The target is an HxlR family DNA-binding transcriptional regulator from Chitinophaga.

Target sequence: MKEEILIYPPALCPFALTVQIIGGKWKPLILHLVSSGANRFSLLEKHLPGISRKMLANQLREMEKDGLLTREIFAEVPPRVEYSLTEMGTSLLIAVEPMLKWGEKYLTPQYKRHTALHS

Starting minibinder sequence: SDAWQEAFDERVKDAAKRAIERERKALAEIIAEGIREGRSLDETIEPAEERLERKRRAQEDEPPDDPEIPEEAEEQHREFLDGGLEELAELRQ

A model of the two together, with the target as the first chain:
């Protein structure tokens, strides 16, 4: 095992910690969607085909607990709830942009040709 | 359960109460205007009924948007709309 691969202990590794809070199929997509104006549960559900309502609720709750999102409540009949990115969430979205560009270059054409194999 | 979720539930219920109070005041102003202008009972009540019916139809046609909204907030909303329409219907008899 080469210690050169691990700059930090795993519990303190910035890469590992970042992956823990943004990792998974849905959270990067949710960050992008909220930043783009899909700020209600029903709008997010509509733009995330294949997600269950339970899974989406869990993802949003985790992201809020991790400090990436906030829920805002508007006094209406019925009450309206909107999601917004925090400063941390906006900063994280910017930080993952190079990952998006890397994926577009190396993975997106393959996904168009091989989407059924990876979904 | 965690304290964060309990605080959120209370915020939603409080928001619902405040919104219902604002709606009650709006309905009262509609009725007061009809009285001030000397309108018939039906002409005074009709705009208030239309307002409540629009909101009731919107609620019935659209499922709850966010599953985290507590049941009590949804119930308060339904009780307000149904009760308001019932009261207005009684005034017409």

All structures and binding effects described here are computed predictions, not measurements.

The first step makes two changes in binder helix 1, R11W and A15M, and our model estimates that they diminish binding. Both introduce large hydrophobic side chains, but neither this variant nor the starting design can be placed reliably on the target, so no contacts explain the result. The starting design remains the baseline, the best design so far, on which the next step is built.

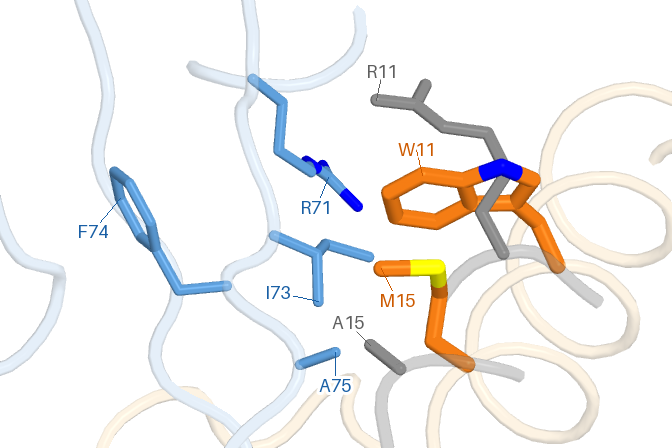
Binder changes R11W and A15M near target R71, I73, F74 and A75, with old side chains in gray, new ones in orange and target residues in blue. In every panel, a dashed line is a polar contact in that particular model; some don't hold up in repeat predictions, and the text doesn't count them.

Against the target, F8D with R22F is predicted to make for an essentially unchanged binder. Helix 1 loses an aromatic ring at one position and gains one at another, yet the binding mode is still unresolved. Neither change is kept.

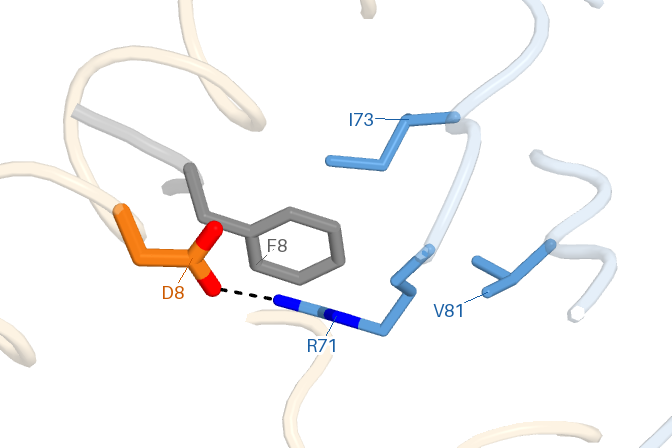
Binder change F8D beside target R71, I73 and V81.

In silico, R11V in helix 1 with D66P in a binder loop should lower affinity. The pair removes two charges and restricts the loop backbone, but without a dependable structure of the complex, the cause is unknown. The baseline stands.

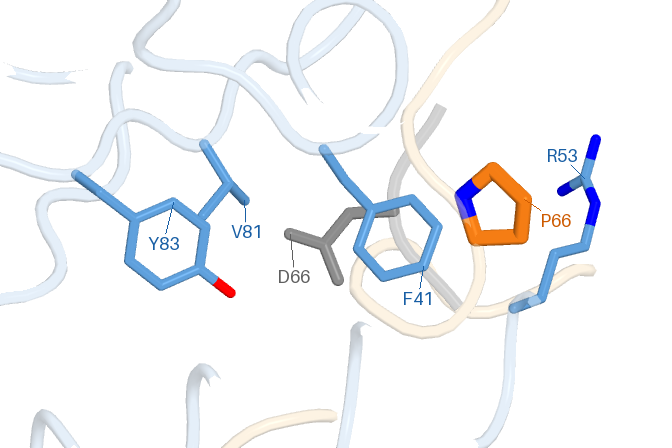
Binder change D66P with target F41, R53, V81 and Y83.

The R11Q and E68Q substitutions together are roughly neutral for predicted affinity. Replacing these helix 1 and loop charges with amides leaves the binder's placement uncertain, and the pair is dropped.

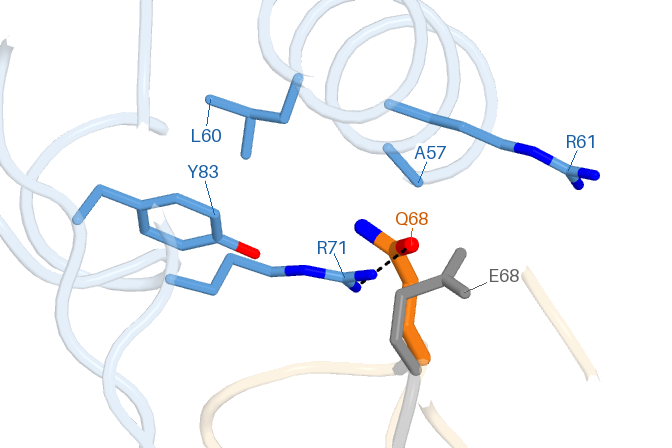
Binder change E68Q near target R61, R71 and Y83.

Our model estimates that D65E leaves binding about the same. This loop side chain keeps its charge and grows by one methylene group, with no clear interface emerging. D65 is retained.

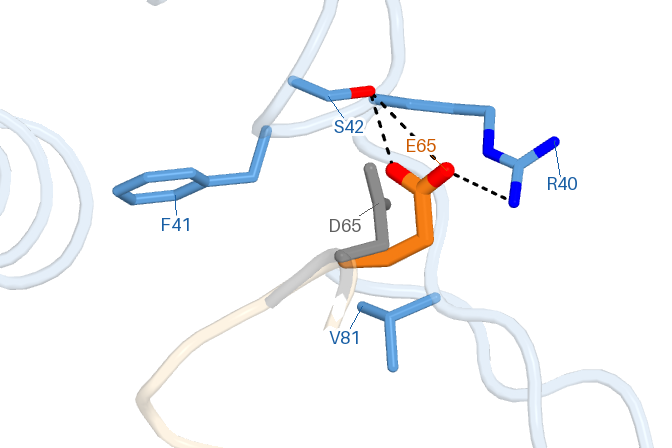
Binder change D65E alongside target R40, F41, S42 and V81.

E68D combined with H77Q is expected to make for a better binder, and the complex now has a defined arrangement. In the binder loop, D68 forms salt bridges with target R61 and R71. In helix 3, Q77 hydrogen bonds to the backbone of target E76 and rests against target V77 and P79. A carboxylate suits the arginines and an amide suits exposed backbone, although neither change can be credited separately. This design becomes the baseline.

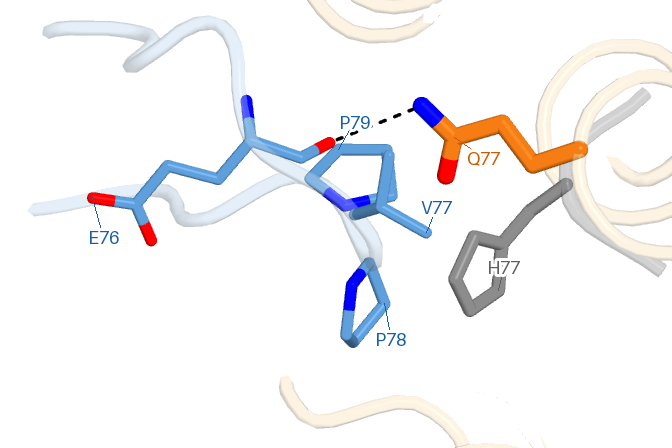
Binder change H77Q with target E76, V77, P78 and P79.

In silico, I69L should lower affinity for the target. Loop residue I69 touches target P79 and V81, whereas leucine reaches only V81. Binder F8, K55 and D65 also lose contact with target V81, V77 and R40, respectively. Isoleucine's branching may therefore help seat the wider interface, and I69 stays.

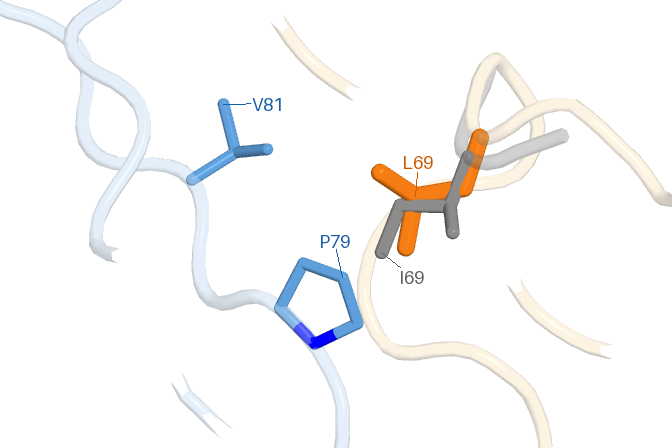
Binder change I69L beside target P79 and V81.

The paired helix 3 substitutions Q76A and Q77L reduce modelled affinity. Binder position 76 has no persistent target contact in either form. L77 lies against target V77, P78 and P79, but cannot supply glutamine's hydrogen bond to the target E76 backbone. Binder P64 also loses its backbone bond to target R53, and I69 its contact with target P79. The missing amide is a plausible cause, though it is not tested alone. Both changes are discarded.

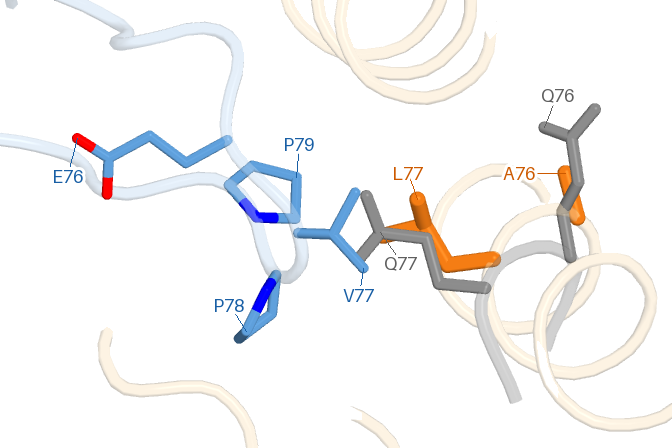
Binder changes Q76A and Q77L near target E76, V77, P78 and P79.

Our model estimates that V12I with A15F sharply diminishes binding. In the baseline, these helix 1 residues meet the target directly, V12 at I73 and P79, and A15 at A75. With both enlarged, the binder no longer docks in a reliable position, suggesting that this face has little spare room at one or both sites. The smaller residues remain.

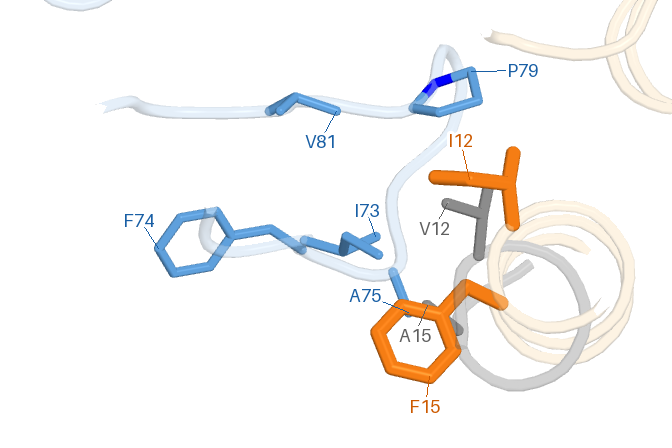
Binder changes V12I and A15F facing target I73, A75 and P79.

Against the target, W4F makes for a better binder in the prediction. Both aromatic side chains at this helix 1 position lean on target E64. The smaller ring may fit more easily, but the contacts do not explain the gain. F4 joins the baseline.

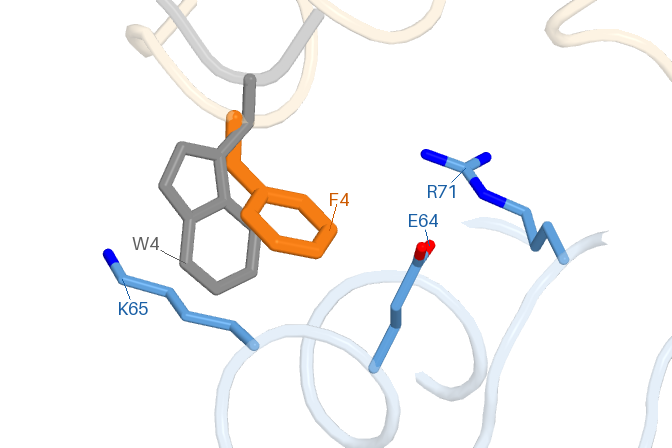
Binder change W4F with target E64, K65 and R71.

In silico, E23K should weaken affinity. E23 in helix 1 only grazes target V77, while lysine settles against it. Binder D68 gains packing with target R61, but binder K55 loses its contact with target V77. One possibility is that the new lysine displaces or repels K55. The change is not kept.

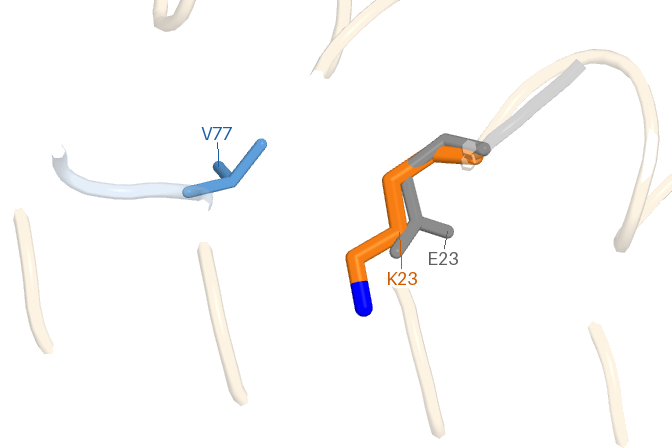
Binder change E23K beside target V77.

The K55H substitution in helix 2 enhances predicted affinity. Histidine preserves lysine's packing against target V77 and adds a hydrogen bond to that residue's backbone. Its compact polar ring seems well suited to a site where a hydrophobic side chain adjoins available backbone. H55 is carried forward.

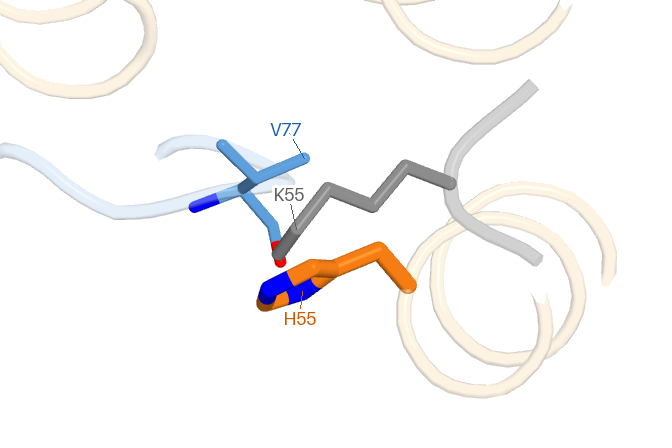
Binder change K55H next to target V77.

Our model estimates that I69P greatly diminishes binding. Isoleucine contacts target P79 in the current baseline, whereas proline finds no lasting partner. The backbones of binder P64 and D65 lose their hydrogen bonds to target R53, and binder A58 parts from target P78. New contacts, from binder A16 to target P79 and from D65 to target R40 and V81, do not compensate. Proline probably reshapes the loop, and I69 is retained.

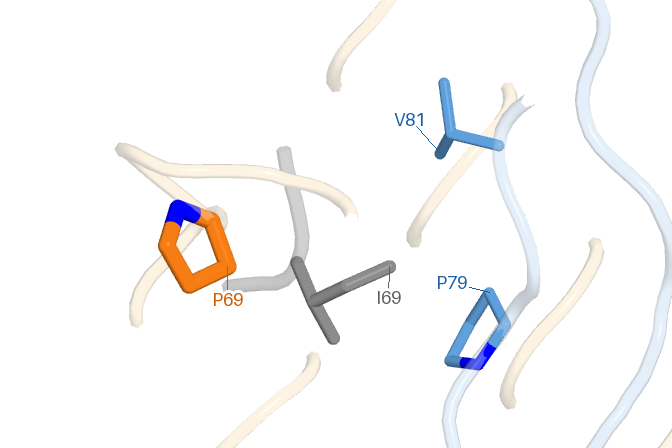
Binder change I69P with target P79 and V81.

R22E is expected to make for a largely unchanged binder. R22 in helix 1 touches target A75 and hydrogen bonds to its backbone, while glutamate holds no stable contact. The arginine's interactions thus appear to contribute little on balance. The baseline keeps R22.

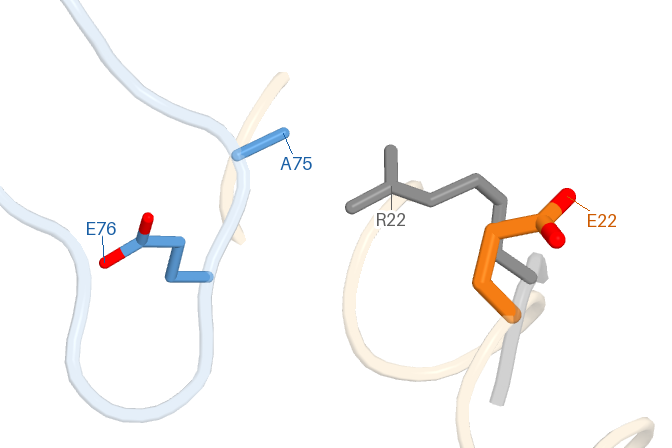
Binder change R22E near target A75 and E76.

In silico, Q59F with Q76R should raise affinity. In helix 2, Q59 meets only target P78, while F59 covers both V77 and P78. Binder position 76 in helix 3 has no consistent contact before or after. The ring's broader hydrophobic packing is the likelier explanation, although an effect of R76 cannot be excluded. Both changes enter the baseline.

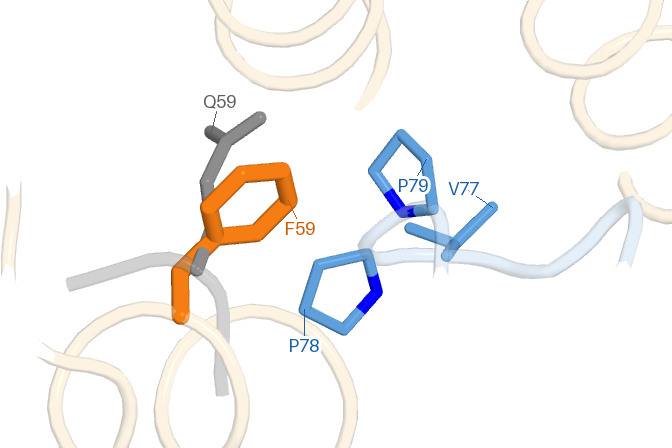
Binder change Q59F alongside target V77, P78 and P79.

The D66E substitution reduces computed affinity. Loop residue D66 only brushes target F41 and R53, whereas the longer glutamate forms a salt bridge with target R71, contacts V81 and hydrogen bonds to Y83. Helix 1 gains contacts too. However, binder E62 loses its salt bridge to target R40, P63 its packing with target S42, and D65 its backbone bond to target R53. Reaching new partners may pull the loop away from more valuable ones, and D66 stays.

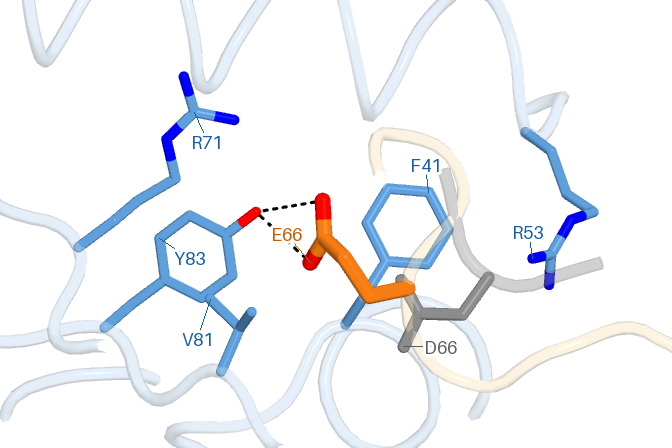
Binder change D66E among target F41, R53, R71, V81 and Y83.

Our model estimates that F59W diminishes binding. Tryptophan keeps phenylalanine's contacts with target V77 and P78 and extends to P79, while binder R11, P64 and D65 gain interactions with target R71, P78 and R40, respectively. Yet binder A58 separates from target P78, P63 leaves target S42, and the D65 backbone bond to target R53 is lost. The larger ring may shift the neighboring loop. The baseline retains F59.

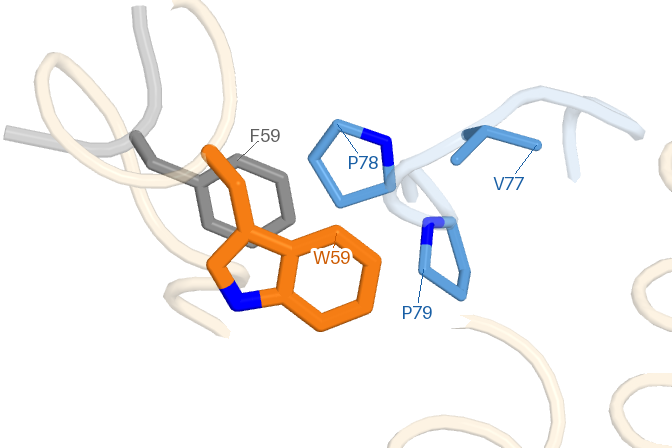
Binder change F59W with target V77, P78 and P79.

The best design overall carries W4F, K55H, Q59F, E68D, Q76R and H77Q. It has a confidently modelled interface and is predicted to bind far better than the starting design.

Final sequence: SDAFQEAFDERVKDAAKRAIERERKALAEIIAEGIREGRSLDETIEPAEERLERHRRAFEDEPPDDPDIPEEAEERQREFLDGGLEELAELRQ

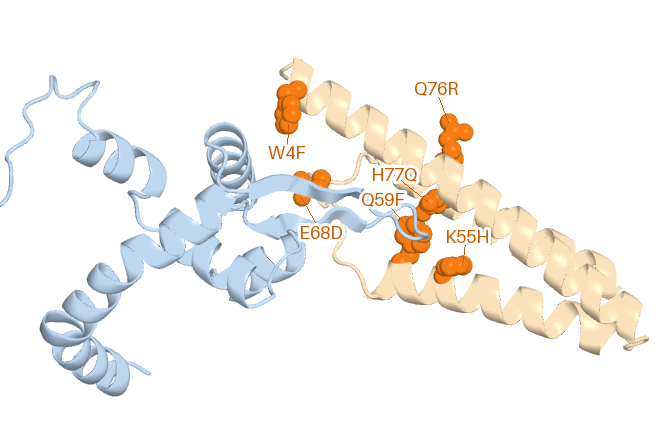
The whole final complex, with the target in pale blue, the binder in pale orange and side chains that differ from the start as orange spheres.

The predictions favor a binder that surrounds the target loop from A75 to P79, combining hydrophobic packing with hydrogen bonds to its backbone. Binder H55 and Q77 provide both, while position 59 does better with phenylalanine than tryptophan. In the binder loop, the preferred residues are a short acid at 68, which engages target R71 and Y83 in the final complex, and isoleucine at 69, against target P79 and V81. Along helix 1, phenylalanine is favored at position 4 beside target E64, while F8, V12 and A15 cover target I73, A75 and V81.

The predictions disfavor enlarging binder positions 12 and 15 together, lysine at 23, leucine or proline at 69, and probably loss of the amide at 77. They also favor leaving binder residues 62 to 65 seated on target R40, S42 and R53. I69P, D66E and F59W each create new contacts, but each loses the D65 backbone bond to target R53 and lowers predicted affinity.